A nanobody against a Eucalyptus helical protein

A tyrosine stood on a helix at the target site, offering a binder both an aromatic ring and a hydroxyl group, with a lysine beside it and leucines and prolines nearby. The target was a bifunctional inhibitor/plant lipid transfer protein/seed storage helical domain-containing protein from Eucalyptus, or possibly one domain of it. Nothing here was measured: the structures were modelled, and each edit was judged by how its predicted interface fared.

The target sequence: MTRKGPSPLVTSLLVTALILSSQLAPRVEAVCDASRLLPCLPAFGSPYVQPTAECCGRLKEQQPCLCDFMKDPRYRKYVDSPRAKEILQTCQIPYPRC

The starting nanobody: QVQLQESGGGLVQPGGSLRLSCAASGSTDSILIMGWYRQPPGKQREWVATIFSDGTTHYADSVKGRFAISRDNAKNTVYLQMNDLKPEDTAVYYCNADTETDFSWGQGTQVTVSS

Predicted starting complex, target first:
């Protein structure tokens, strides 16, 4: 009974491509993860609570994703609001152009 | 529009356990996310744990492996099981509910871990 599969060359190319894609890709974890912003919620809930260093760091990490978060009803108010602009300014993060 | 009632706080020895409860009432169908935050003495309120409507959970690094958040959808109640408590866990614990248009905070329940 012969083994059924692609030729050794095709198999090698597919395996090499998969390995190279994994090694060349940045960390394959999703860059956009709104749960990373959960430390910021106290600052949104009160103008007297300043964003912590952790909150600001997470906003900088997620900065490329802020427009995508604006589309999610769970997170829109945390990007598209006057308080969001204040928090981003305090963290020295430019407000996104969407 | 959503009201939150925390309970279960108290005084506990280091290494002990405590279970907090947060009952939600009002427009509870609009709740997307529930969670726990805490305010240690003289510090800002900080995130502890969150549970999404699909059951997904997230934890702050300082409590991972010691705290567990869970939800009873039939009762609209969220729990925080706190194990291996340490003096630095001393804080007022606040429940939070996040809706599409707003979010709500409870009034807090005191947890004190003293040797």
């Amino acid at each position: 009974m012969t083994r059924k599969g692609p030729s050794p060359l095709v198999t090698s190319l597919l395996v090499t491509a998969l390995i190279l894609s994994s090694q060349l890709a940045p960390r394959v974890e999703a860059v956009c993860d709104a749960s990373r912003l959960l430390p910021c919620l106290p600052a949104f809930g009160s103008p007297y609570v300043q964003p912590t260093a952790e909150c600001c760091g997470r906003l900088k990490e997620q900065q490329p994703c802020l427009c995508d978060f604006m589309k999610d009803p769970r997170y829109r108010k945390y990007v598209d609001s006057p308080r969001a602009k204040e928090i981003l300014q305090t963290c020295q993060i430019p407000y996104p152009r969407c | 529009q959503v009201q939150l009632q925390e309970s279960g706080g108290g005084l506990v020895q280091p290494g002990g356990s405590l279970r907090l409860s947060c009952a939600a009432s009002g427009s509870t169908d609009s709740i997307l996310i529930m969670g726990w935050y805490r305010q240690p003495p003289g510090k800002q309120r900080e995130w502890v744990a969150t549970i999404f409507s699909d059951g997904t959970t997230h934890y702050a690094d300082s409590v991972k492996g010691r705290f567990a958040i869970s939800r009873d959808n039939a009762k609209n109640t969220v729990y925080l099981q706190m194990n291996d408590l340490k003096p630095e866990d001393t804080a007022v614990y606040y429940c939070n509910a996040d809706t599409e248009t707003d979010f709500s905070w409870g009034q807090g329940t005191q947890v004190t871990v003293s040797s």

Numbering ran sequentially along each chain, without an antibody scheme. The binder's framework lay against target L38, P39, L41 and P42, while its CDR3 reached target K77 and that tyrosine, Y78. Each variant was made from the best design so far, the template, and compared with it.

The first edit, T to M at position 50 in CDR2, came out behind in the prediction. The threonine had rested against target L38, whereas the methionine variant found no reliable binding pose. A longer side chain may not have fitted there.

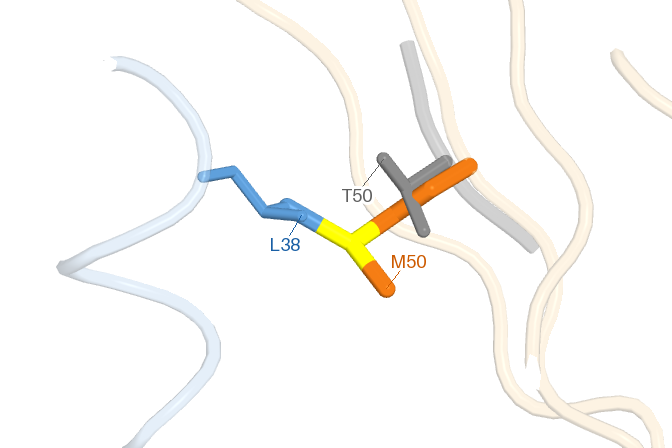
T to M at position 50 near target L38, with the old side chain gray, the new one orange and target residues blue. Dashes in these pictures mark polar contacts in a single prediction; the description keeps to bonds found in a majority of the models.

T to L at position 50 was also predicted to diminish binding, again leaving the pose uncertain. Leucine might seem a natural partner for target L38, but like methionine it adds bulk and removes a hydroxyl, and either could have mattered. The template kept T50.

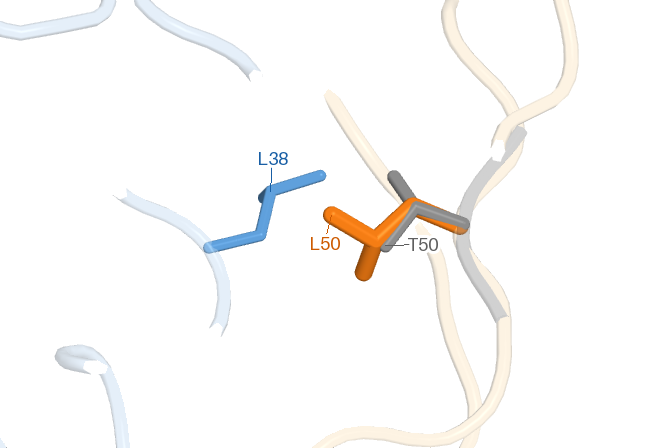
T to L at position 50 near target L38, with the variant laid onto the earlier design's pose.

F to I at position 103 in CDR3 was predicted to boost binding. The phenylalanine had touched target F44, K77 and Y78, and the isoleucine retained only Y78, so the contacts did not explain the gain. This variant became the template.

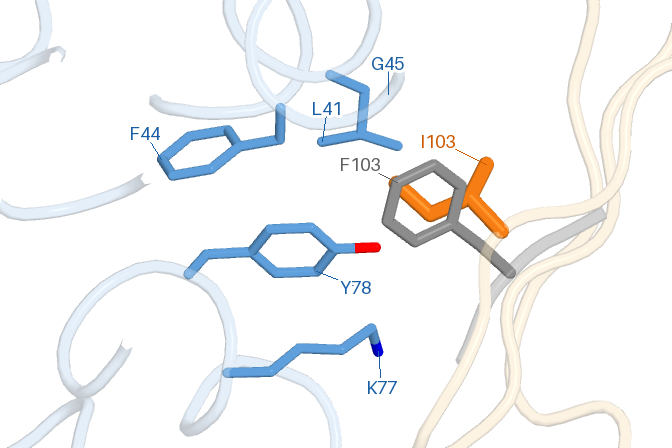
F to I at position 103, with target L41, F44, G45, K77 and Y78.

F to I at position 52 in CDR2 came out about level. The position traded target S35 for R74, binder E100 gained a salt bridge to target R76, and binder I103 reached target F44 and K77. The rearrangement brought no net benefit, and F52 stayed.

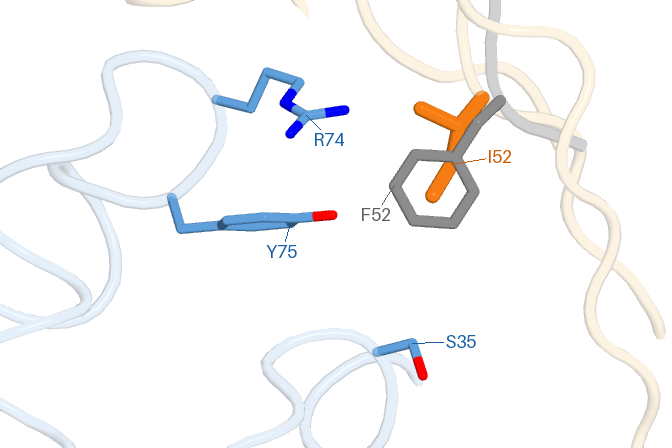
F to I at position 52, with target S35, R74 and Y75.

T to V at position 50, together with D to Y at position 98 in CDR3, fell far behind in the prediction. Binder T50 had met target L38, and binder D98 had formed a salt bridge with target K77 and a hydrogen bond with Y78. No dependable pose remained, and the blame could not be divided.

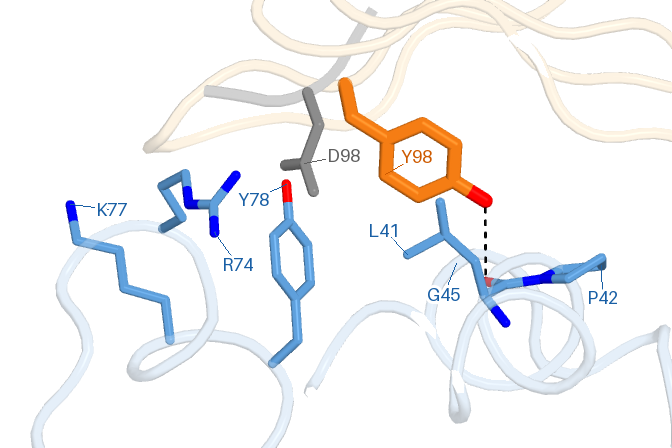
D to Y at position 98, with target L41, P42, G45, R74, K77 and Y78.

L to N at position 32 in CDR1, paired with H to K at position 58 in CDR2, came out ahead in the prediction. The leucine had leaned on target R74, which the asparagine only grazed. The histidine had hydrogen-bonded to target S35; the lysine stayed against S35 and added a salt bridge to target D33. Binder Y37 also gained packing against target L38. The charge pair was a plausible contributor, though neither edit was tested alone here. Both entered the template.

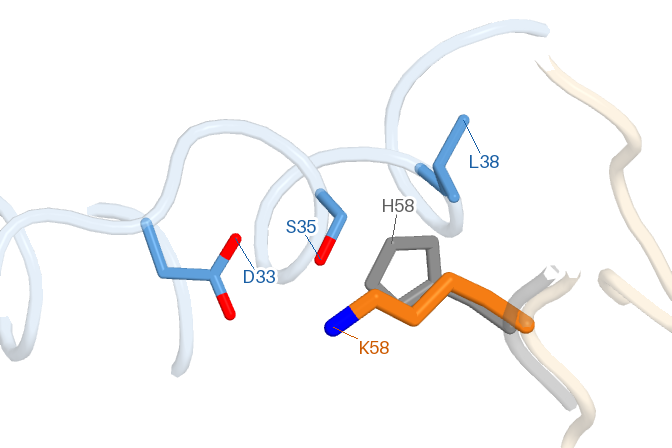
H to K at position 58, with target D33, S35 and L38.

D to F at position 98 was predicted to diminish binding sharply. The ring lay against target Y78, but the aspartate's salt bridge and hydrogen bond vanished. Binder T99 also lost its backbone hydrogen bond to target K77, and binder Y37 its packing against target L38. A bulky ring may have displaced its neighbours.

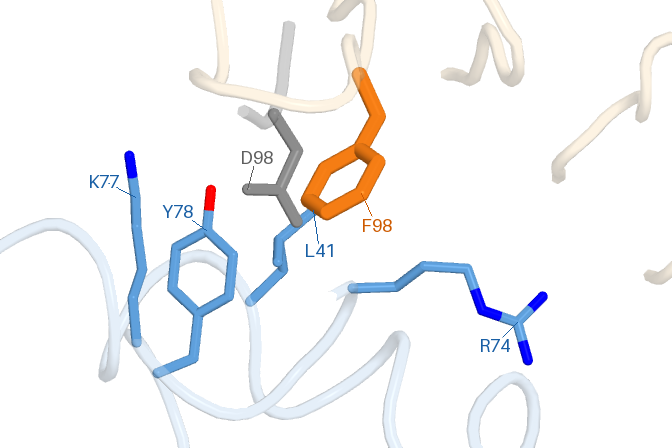
D to F at position 98, with target L41, R74, K77 and Y78.

D to V at position 102 in CDR3 left the prediction essentially unchanged. The aspartate had only brushed target K77 and the valine made no lasting contact, so little seemed to be at stake. The template stood.

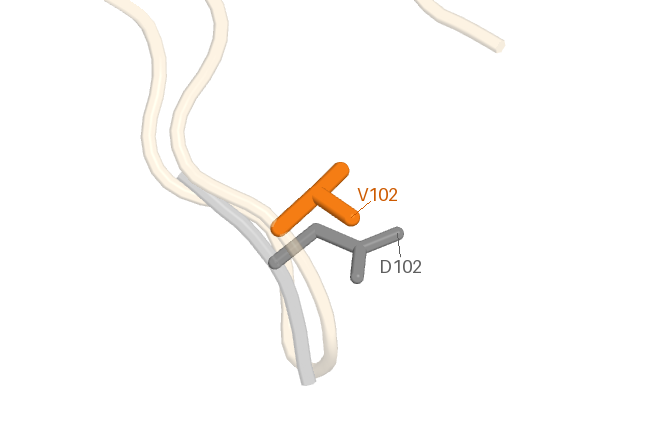
D to V at position 102, with no target residue close enough to be drawn.

F to Q at position 52, with T to S at position 99 in CDR3, came out far behind in the prediction. The phenylalanine's faint contacts with target S35 and L38 disappeared, the serine preserved the backbone hydrogen bond to target K77, and binder N32 settled against target R74. Such small shifts did not account for so large a drop.

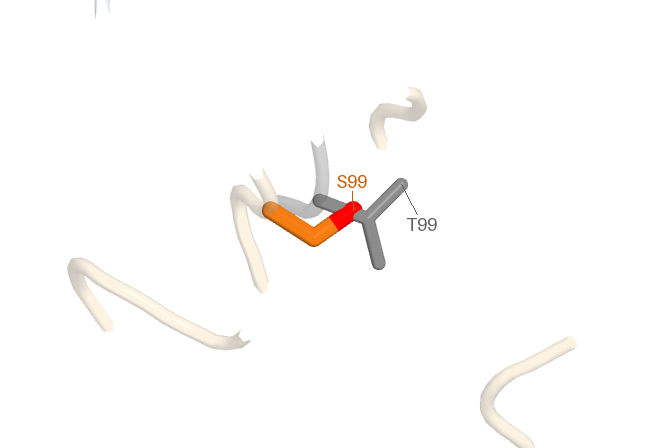
T to S at position 99, with no target residue close enough to be drawn.

K to Y at position 58, with D to N at position 102, was predicted to diminish binding greatly. The tyrosine touched target S35 and L38 but gave up the salt bridge to D33, and binder Y37 lost its packing against target L38. The asparagine dropped a marginal contact with target K77. Since position 102 had tolerated valine, the missing lysine was the likelier cause.

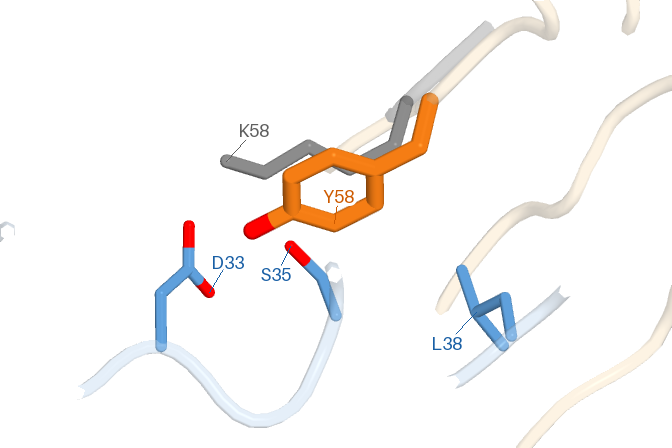
K to Y at position 58, with target D33, S35 and L38.

On its own, K to T at position 58 came out behind in the prediction. Short and uncharged, the threonine lost target D33 and S35 and only skimmed L38. This supported the inference that the lysine's reach and charge suited this spot, and K58 stayed.

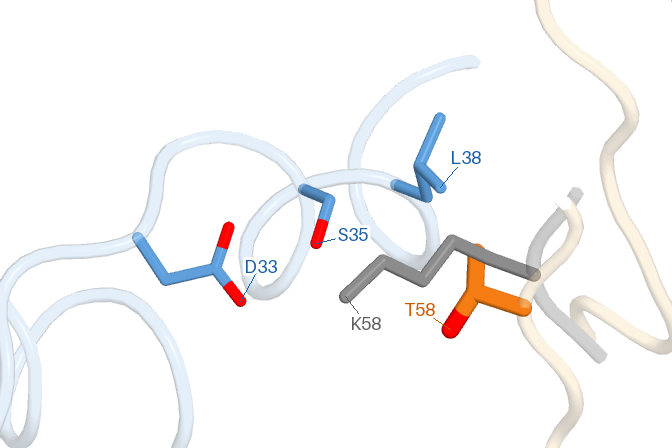
K to T at position 58, with target D33, S35 and L38.

D to W at position 102 made no appreciable difference to the prediction. Even tryptophan merely grazed target K77, as the aspartate had, suggesting that this side chain lay mostly outside the interface. D102 was retained.

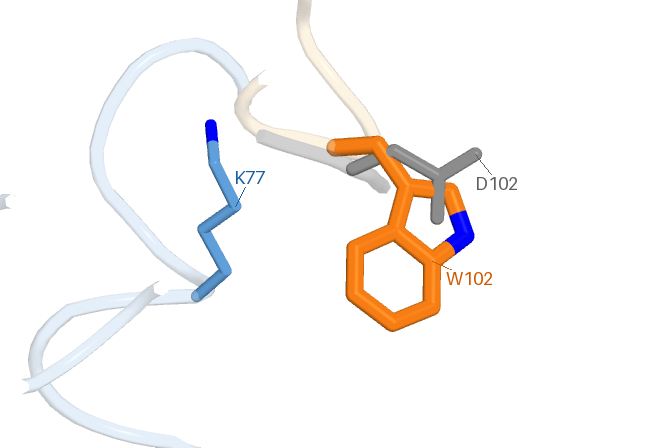
D to W at position 102, with target K77.

N to Q at position 32, with K to M at position 58, landed far behind in the prediction. The glutamine made fuller contact with target R74, and the methionine still met target S35, but the salt bridge to D33 was gone. Methionine resembles lysine in shape without its charge, so the result fitted a role for that charge, although the glutamine could have contributed.

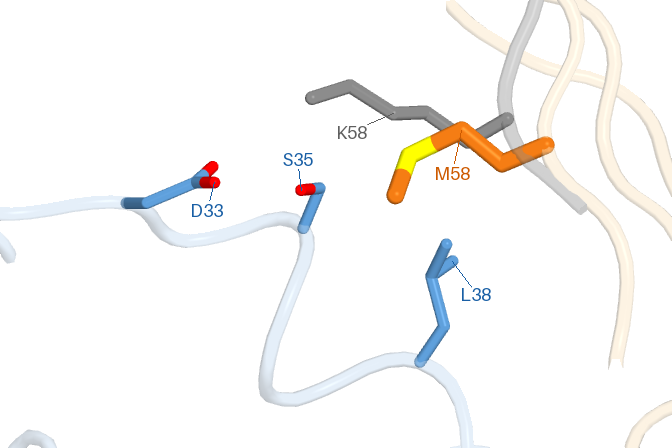
K to M at position 58, with target D33, S35 and L38.

D to T at position 98, with T to V at position 101 in CDR3, was predicted to boost binding. Position 98 exchanged its polar links to target K77 and Y78 for packing against target L41. Position 101, formerly just brushing target K77, now brushed Y78 too. The backbone hydrogen bond of binder T99 moved from target K77 to Y78, and binder D102 gained one to Y78, although binder Y37 lost its packing against target L38. CDR3 appeared to have resettled around the tyrosine, and both edits joined the template.

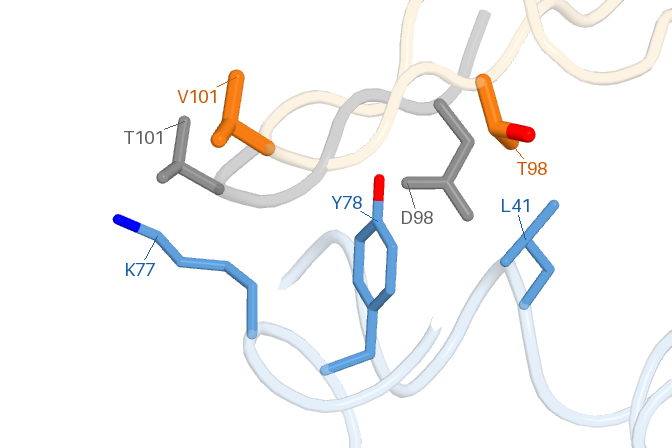
D to T at position 98 and T to V at position 101, with target L41, K77 and Y78.

The reversal, T to D at position 98, came out behind in the prediction. The aspartate recovered its salt bridge to target K77 and hydrogen bond to Y78, but binder T99 and D102 lost their backbone hydrogen bonds to Y78, and binder K58 lost a hydrogen bond to target S35. With V101 present, threonine was therefore preferred, perhaps because a small neutral residue let the loop's backbone approach the tyrosine. T98 stayed.

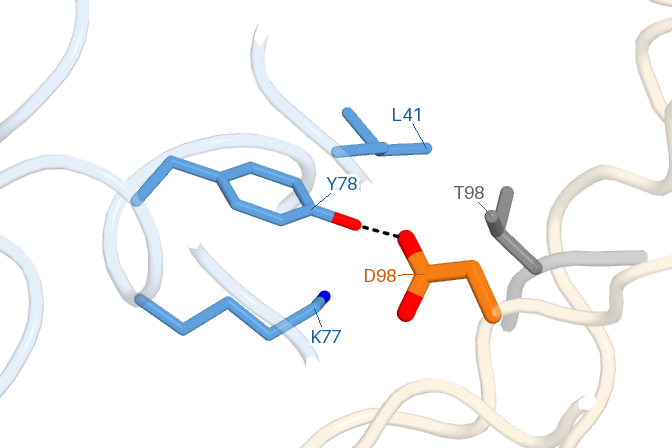
T to D at position 98, with target L41, K77 and Y78.

I to F at position 33 in CDR1 was predicted to boost binding. The isoleucine had scarcely reached target L38, whereas the ring lay against both L38 and L41, plausibly covering more of that hydrophobic helix face. Binder T98 shifted from target L41 to Y78, and binder K58 lost its hydrogen bond to target S35. The edit was kept.

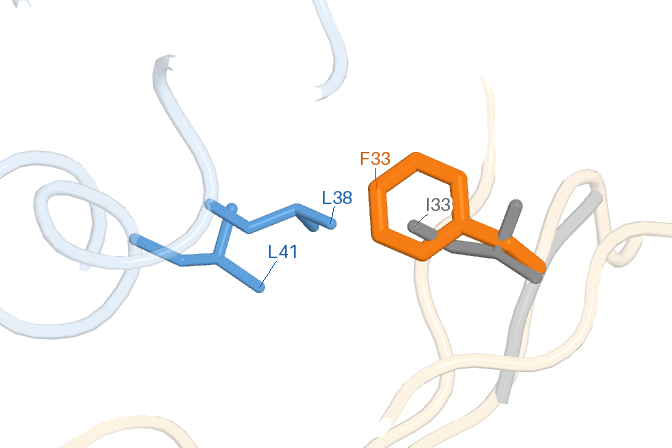
I to F at position 33, with target L38 and L41.

That variant was the best overall, with a confidently modelled interface, and it came out far ahead of the start in the prediction. It carried N32, F33, K58, T98, V101 and I103.

Its sequence: QVQLQESGGGLVQPGGSLRLSCAASGSTDSINFMGWYRQPPGKQREWVATIFSDGTTKYADSVKGRFAISRDNAKNTVYLQMNDLKPEDTAVYYCNATTEVDISWGQGTQVTVSS

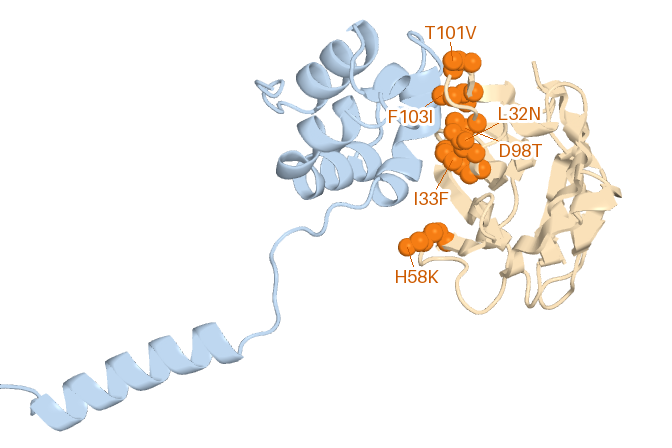
The whole final complex, with the target pale blue, the binder pale orange and side chains that differ from the start as orange spheres.

The predictions favored hydrophobic cover for target L38, P39, L41 and P42, supplied by binder F33 and by framework Y37, W47 and W105, with binder Y37 and Q44 hydrogen-bonding to the target backbone. They favored a long, positive side chain at binder position 58, facing target D33. In CDR3 they favored a small, neutral threonine at 98, isoleucine at 103 against target L41, F44 and Y78, and backbone hydrogen bonds to target K77 and Y78. The side chain at binder position 102 mattered little, and the separate value of N32 and V101 remained unknown. The predictions argued against larger hydrophobic residues at binder position 50, aromatic rings at 98, and giving up the charge at 58.